# Shaping a minibinder against bacterial ribonuclease 3

The starting design is a 63-residue minibinder that lays two helices against a mostly helical, lysine-rich surface of bacterial ribonuclease 3.

Target sequence: MDYVTIENRIGYSFNDKDLINFAFTHKSSDRLKNYERLEFLGDAVIGAAIGEYLYYNFPDLPEGELSKYRAILVRLENLYKMAEGLKISEFILKERDDDTMNKVNKRIISNVYEAIIGAIFIDSSYKKAKEILLSHISRFNPDINKEIIVNVDFKTTLQEAIQKKTGNTPKYHVIEKKGPDHHSIFTVCVKIDNEIFGYGDGPSKKNAEQNAAKKALKKISRKIK

Starting binder: MTDAQVEDLIDTAEVLLDVAEEFAKDARENGSDDDREFARYLLRQAARVIAVLIEELRERRRQ

This is the structural model for those sequences.
Amino acid sequence: MDYVTIENRIGYSFNDKDLINFAFTHKSSDRLKNYERLEFLGDAVIGAAIGEYLYYNFPDLPEGELSKYRAILVRLENLYKMAEGLKISEFILKERDDDTMNKVNKRIISNVYEAIIGAIFIDSSYKKAKEILLSHISRFNPDINKEIIVNVDFKTTLQEAIQKKTGNTPKYHVIEKKGPDHHSIFTVCVKIDNEIFGYGDGPSKKNAEQNAAKKALKKISRKIK
Amino acid sequence: MTDAQVEDLIDTAEVLLDVAEEFAKDARENGSDDDREFARYLLRQAARVIAVLIEELRERRRQ
């Protein structure tokens, strides 16, 4: 195994080379010394590290949004994308058989990635494993922070603003639904103290409500200053 | 990003800054810690949106 090439691509040099060997070995090649236990550990480390990253970098996101973005970053497709971008899948040791001939599939590649993070954790520390993982996330998900930032929750912002000023709660009402059920456009208004503060439309009730909330915030901020 | 998306973000940043300014003014006039903290929250959100817009302008200049 070409440790120097692999370690340069991962961005980490292993002290115990057995760990990197295990992380790259499918059970078809070695039933006892393979990636599965490291994968189990790596899954937990990845979840914790990404959760911690989101918690500190987006202190204003509610739990539901934190959970949503954590799921996006930890799912098989993203782990596969990062492993492919690192160009490490060619080093995976797997025996051919009738059912998997000529295939190191996305699942195996994503599992090896998790095992690599688990191996770094064992070889060094949680801090180092997190550092390496986040460097990969930054490199292969360059738009993720932008995507999170632009998804402003206007409904929650309006609720907070109105609650602080009056103790009231904005109320949303569907005014109109146009189009067939699978291509509907909803129009929604938002009322504060029975006064309409904004209208919004969108392809779903949620989207229309967010747009109505944005309009209400503009009205509250004296939109014609 | 599309031009429409950029315009939507500009509008978003303006809304956040305008609401933040209102609560900052209230905090100065009434001494409310709650209004001050809410204004700071909105300013942090606005600053993040503005940073995205700045990065987009730099990217467009490189093209």
């Amino acid at each position: 195994m070409d440790y120097v090439t692999i370690e340069n691509r991962i961005g980490y040099s292993f002290n115990d080379k057995d760990l990197i060997n295990f992380a790259f070995t499918h059970k078809s090649s070695d039933r006892l010394k393979n990636y599965e236990r490291l994968e189990f550990l790596g899954d937990a480390v990845i979840g914790a590290a990404i959760g911690e990253y989101l918690y500190y970098n987006f202190p204003d996101l509610p739990e539901g949004e934190l959970s949503k973005y954590r799921a996006i970053l930890v799912r098989l497709e993203n782990l596969y994308k990062m492993a492919e971008g690192l160009k490490i899948s060619e080093f995976i040791l797997k025996e051919r058989d009738d059912d998997t001939m000529n295939k190191v599939n996305k699942r195996i590649i994503s599992n090896v990635y998790e095992a690599i993070i688990g191996a770094i954790f064992i070889d060094s520390s949680y801090k180092k494993a997190k550092e390496i993982l986040l460097s990969h996330i930054s490199r292969f998900n360059p738009d993720i922070n932008k995507e999170i930032i632009v998804n402003v929750d206007f409904k929650t912002t309006l609720q907070e603003a109105i609650q602080k000023k009056t103790g009231n709660t904005p109320k949303y009402h569907v005014i109109e639904k146009k189009g067939p059920d699978h291509h509907s456009i909803f129009t929604v208004c938002v009322k504060i103290d029975n006064e309409i503060f904004g209208y919004g439309d969108g392809p779903s009730k949620k989207n229309a409500e967010q747009n109505a909330a944005k309009k209400a915030l503009k009205k509250i901020s004296r939109k014609i200053k | 990003m599309t031009d429409a998306q950029v315009e939507d973000l500009i509008d978003t940043a303006e809304v956040l800054l305008d609401v933040a300014e209102e609560f900052a003014k209230d905090a100065r006039e009434n001494g409310s810690d709650d209004d001050r903290e809410f204004a700071r929250y909105l300013l942090r959100q606005a600053a993040r949106v503005i940073a995205v817009l700045i990065e987009e302008l730099r990217e467009r200049r490189r093209q």

All structures and binding outcomes here come from computation, not measurement.

On binder helix 1, Asp8, Asp11, Glu22 and Asp26 form salt bridges with target lysines, while Leu9, Thr12, Val15 and Phe23 supply packing. On helix 2, Phe38 rests against target Glu160 and Lys164, Tyr41 and Arg44 meet target Asp60, and Val52 touches target Lys146 and Ile149.

Each variant is made from and compared with the template, the best design so far. Substitutions always refer to the binder.

## 1. Ala24→Leu

What does a larger nonpolar side chain do here on helix 1?

The modelled interface improves, and this variant becomes the template. Neither residue keeps in contact with the target, so the contacts do not explain the gain.

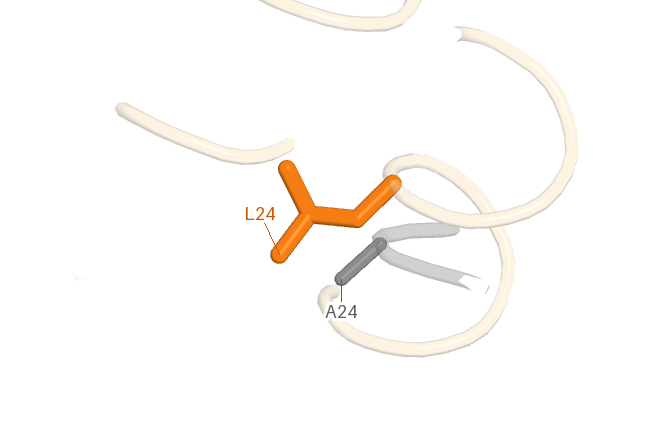
Ala24→Leu, with the old side chain gray and the new one orange; target residues, blue in close-ups, are too distant to appear here. Throughout, dashed lines are the polar contacts of just the one model drawn; the text goes by what most predictions agree on, which may be fewer bonds.

## 2. Phe38→Arg

How does arginine fare in place of this helix 2 ring?

It is predicted to impair binding and is dropped. Phenylalanine lies across target Glu160, Ala161 and Lys164, whereas arginine retains only Glu160, without forming a salt bridge. The ring probably covers this patch better than a flexible, charged chain.

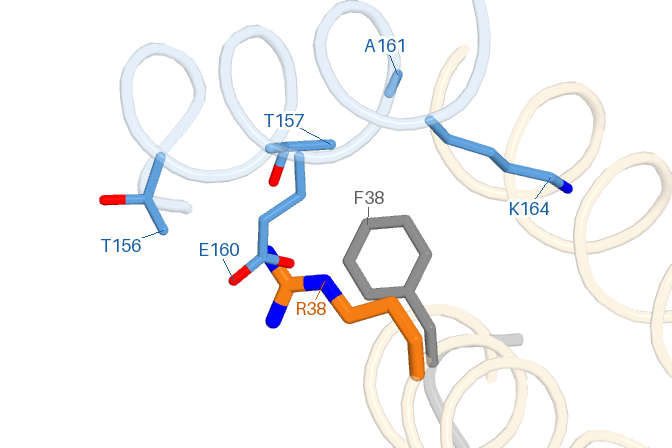
Phe38→Arg beside target Glu160, Ala161 and Lys164.

## 3. Phe23→Ser

What happens when a helix 1 ring gives way to serine?

Predicted binding stays about the same, and the template stands. Serine gives up the ring's contacts with target Ala161, Lys164 and Lys165, suggesting that they contribute little from this position.

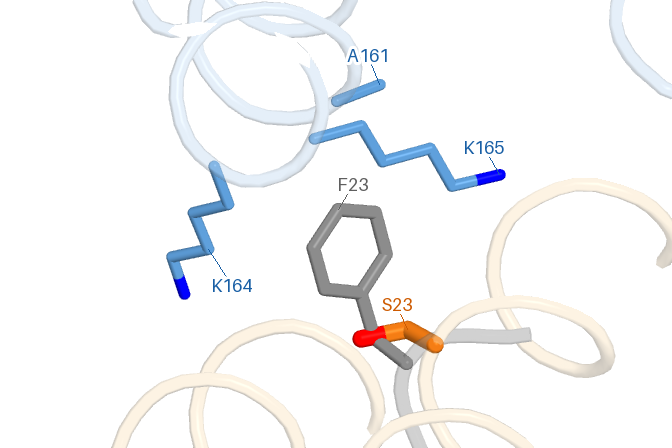
Phe23→Ser with target Ala161, Lys164 and Lys165.

## 4. Glu22→Lys

What follows from reversing this charge on helix 1?

The substitution is expected to enhance affinity and joins the template. In the preceding template, glutamate only grazes target Lys165 and Ser221. Lysine lies against target Ile220 and Ile224, and binder Asp35 gains a salt bridge to target Lys165. Packing by lysine's hydrocarbon stem may help outweigh the like charge of nearby target Lys165.

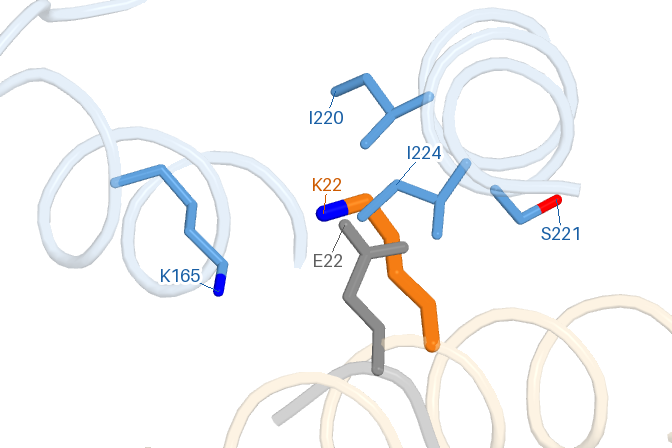
Glu22→Lys among target Lys165, Ile220, Ser221 and Ile224.

## 5. Phe38→Arg

How does this substitution behave with Lys22 in the binder?

The modelled interface deteriorates, so Phe38 stays. Arginine again keeps target Glu160 but loses Ala161 and Lys164, pointing to the same packing deficit in both backgrounds.

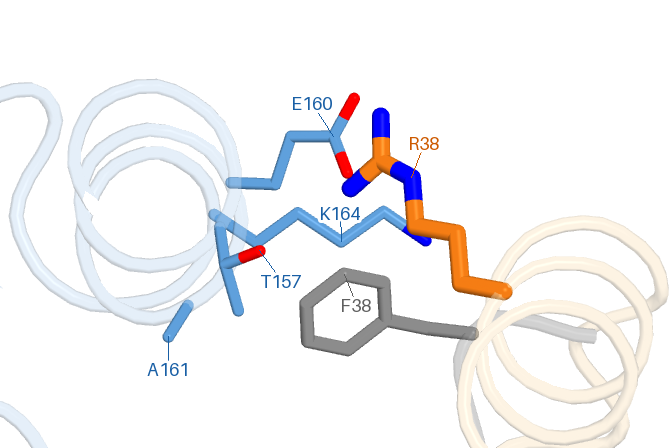
Phe38→Arg near target Thr157, Glu160, Ala161 and Lys164.

## 6. Arg40→Glu

What does a positive-to-negative swap do here on helix 2?

Expected affinity hardly moves, and the template is retained. Neither side chain engages the target consistently, which may explain the tolerance.

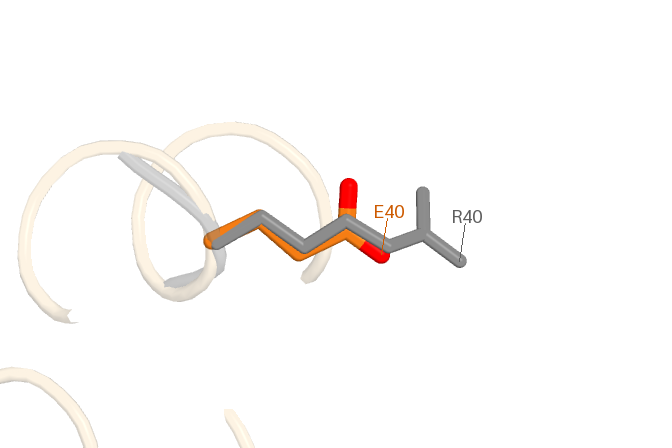
Arg40→Glu, with no target residue near enough to draw.

## 7. Phe38→Gln

What is the effect of a neutral, polar side chain at this helix 2 site?

Glutamine is expected to reduce affinity and is not kept. Like arginine, it touches target Glu160 but loses Ala161 and Lys164. Positive charge alone therefore seems unlikely to explain this position's sensitivity.

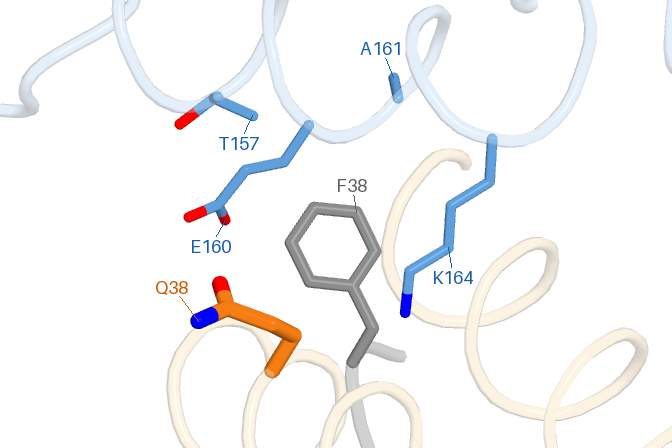
Phe38→Gln beside target Glu160, Ala161 and Lys164.

## 8. Val52→Lys

How does lysine compare with valine farther along helix 2?

The modelled interface deteriorates sharply, and valine remains. Valine nestles against target Lys146, Ile149 and Val150, while lysine merely brushes Lys146. Binder Leu9 also loses target Val150, and binder Tyr41 and Arg44 lose target Asp60. A positive charge probably fits poorly in a nonpolar patch bordered by another lysine.

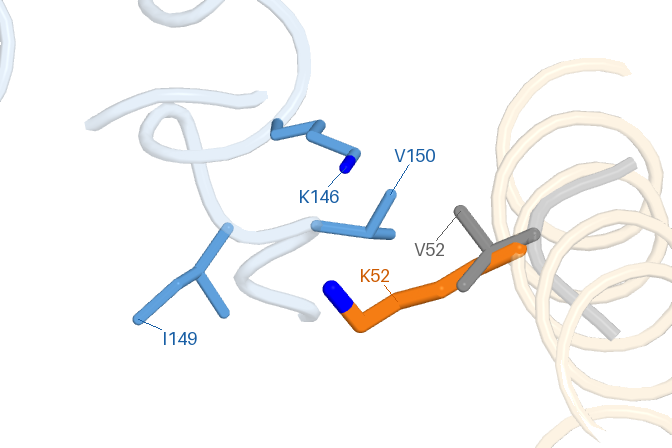
Val52→Lys with target Lys146, Ile149 and Val150.

## 9. Phe23→Pro

What does proline do at this helix 1 position?

It is predicted to impair binding and is set aside. Contacts with target Ala161 and Lys165 vanish, but serine also shed these with little predicted effect. The likelier cause is proline's tendency to distort a helix, since it lacks a backbone hydrogen-bond donor.

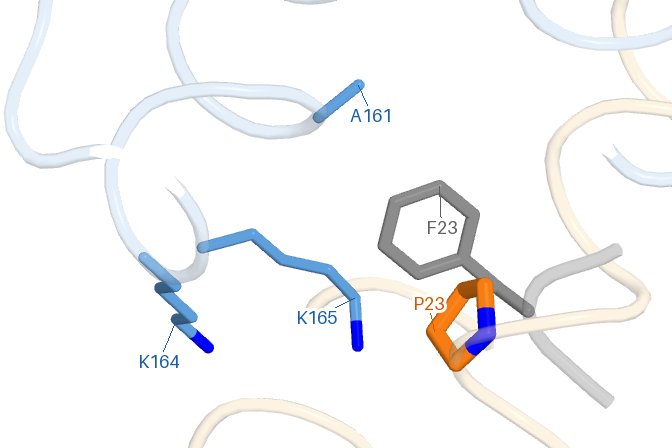
Phe23→Pro near target Ala161, Lys164 and Lys165.

## 10. Lys25→Gln

What comes of removing this positive charge from helix 1?

The modelled interface is essentially unchanged, and the template keeps lysine. It only skims target Ile224, and glutamine makes no lasting contact, so there is apparently little to lose.

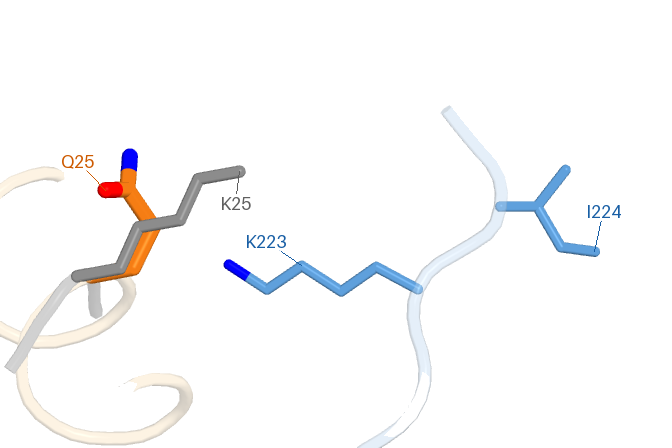
Lys25→Gln beside target Lys223 and Ile224.

## 11. Asp26→Phe

How does an aromatic ring compare with an acid here on helix 1?

Predicted affinity is about level, so aspartate stays. Phenylalanine trades a salt bridge with target Lys165 for packing against target Lys165, Ile224 and Lys225. The gains and losses may roughly cancel.

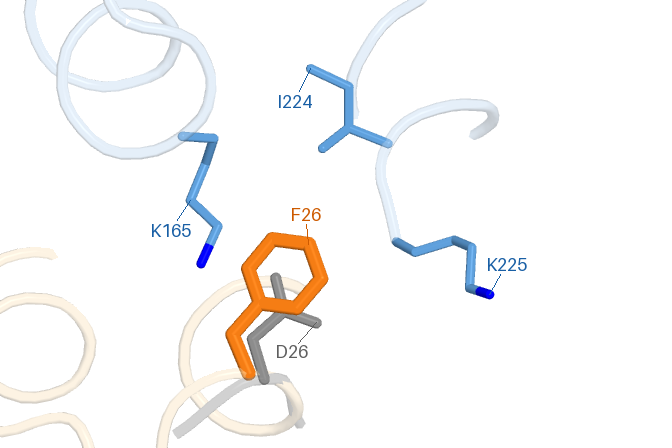
Asp26→Phe with target Lys165, Ile224 and Lys225.

## 12. Leu9→Trp

What does added bulk do early in helix 1?

Tryptophan is expected to reduce affinity, and leucine is retained. The ring keeps leucine's contact with target Val150 and adds target Lys146. However, binder Asp8 loses a backbone hydrogen bond to target Lys214, and binder Asp18 loses a salt bridge to target Lys225. The bulk may shift how the helix sits.

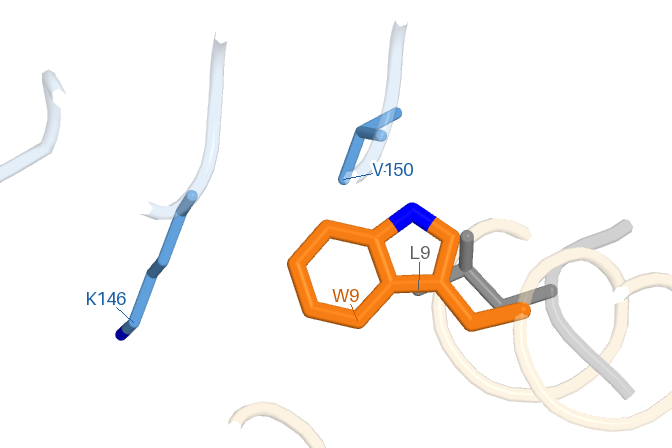
Leu9→Trp beside target Lys146 and Val150.

## 13. Phe38→His

How does a smaller, more polar ring perform on helix 2?

Histidine is predicted to impair binding severely and is discarded. It touches and hydrogen-bonds to target Glu160 but loses Ala161 and Lys164, as arginine and glutamine do. All three results suggest a need for broad nonpolar coverage, though the contacts do not clearly explain histidine's larger penalty.

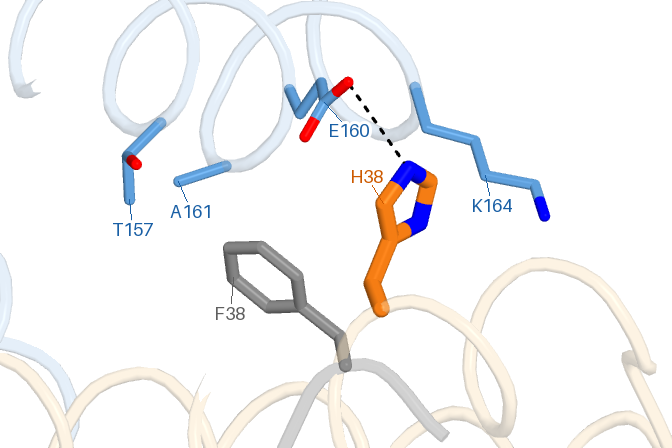
Phe38→His near target Glu160, Ala161 and Lys164.

## 14. Arg44→Ala

What happens when this helix 2 arginine is trimmed to alanine?

Predicted binding is much the same, and the template keeps arginine. The salt bridge to target Asp60 disappears, but binder Arg48 forms one instead, possibly compensating.

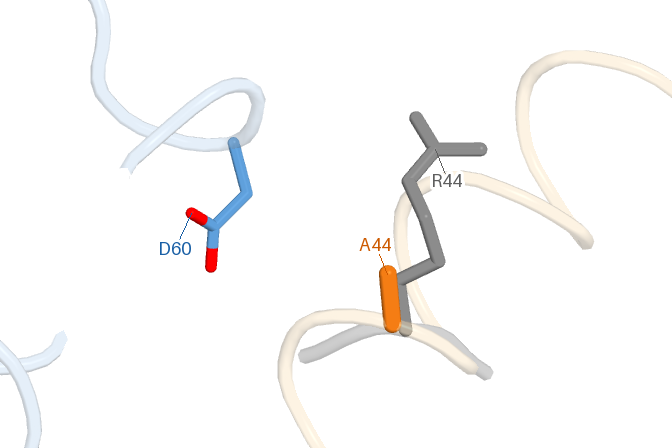
Arg44→Ala with target Asp60.

## 15. Tyr41→Ser

How does serine compare with tyrosine on helix 2?

The modelled interface improves, and serine is carried forward. Tyrosine leans against Asp60 in a target loop, whereas serine hydrogen-bonds to it. Binder Gln45 now touches that aspartate too, and binder Arg48 hydrogen-bonds to the backbone of target Asn57. A small donor plausibly suits the carboxylate and lets its neighbours approach.

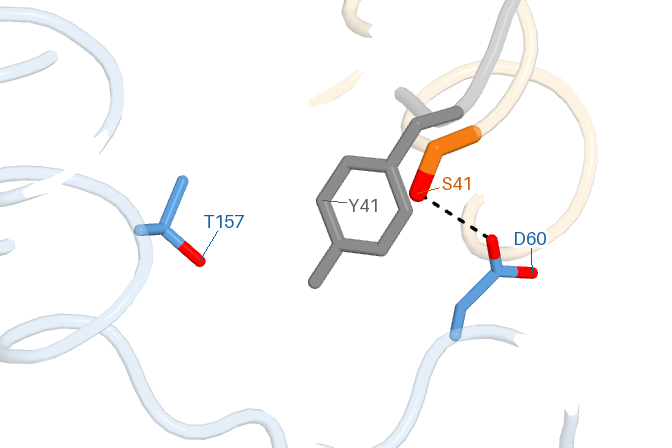
Tyr41→Ser beside target Asp60 and Thr157.

## What this target wants from a binder

The best design carries Ala24→Leu + Glu22→Lys + Tyr41→Ser, which together are predicted to improve binding greatly over the start. Its interface is modelled with confidence.

Final binder: MTDAQVEDLIDTAEVLLDVAEKFLKDARENGSDDDREFARSLLRQAARVIAVLIEELRERRRQ

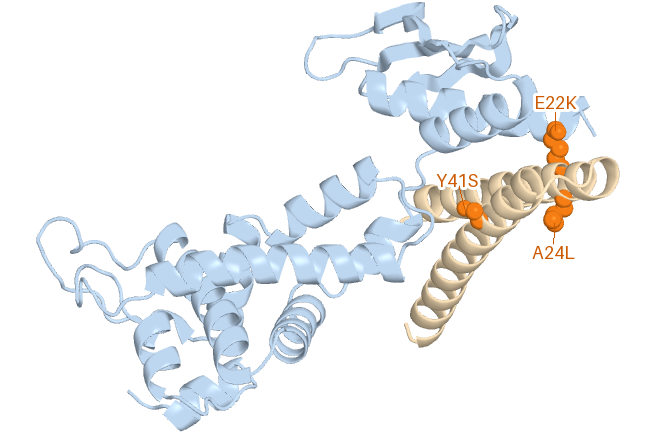
The final complex, with the target pale blue, the binder pale orange and the side chains that differ from the start as orange spheres.

The predictions favor nonpolar anchors on binder helix 2: phenylalanine at 38 against target Glu160 and Ala161, and valine at 52 against target Lys146, Ile149 and Val150. They also favor lysine at binder position 22, reaching target Ile220 and Ile224, and a small hydrogen-bond donor at 41, facing target Asp60. Binder Leu24 helps for reasons the contacts leave open.

Binder Asp8 and Asp11 pair with target lysines in both the starting and final models, but their importance is untested. The salt bridges from binder Asp26 and Arg44 each appear replaceable. The predictions argue against polar or charged replacements at binder position 38, lysine at 52, tryptophan in place of Leu9, and proline within the helix at 23.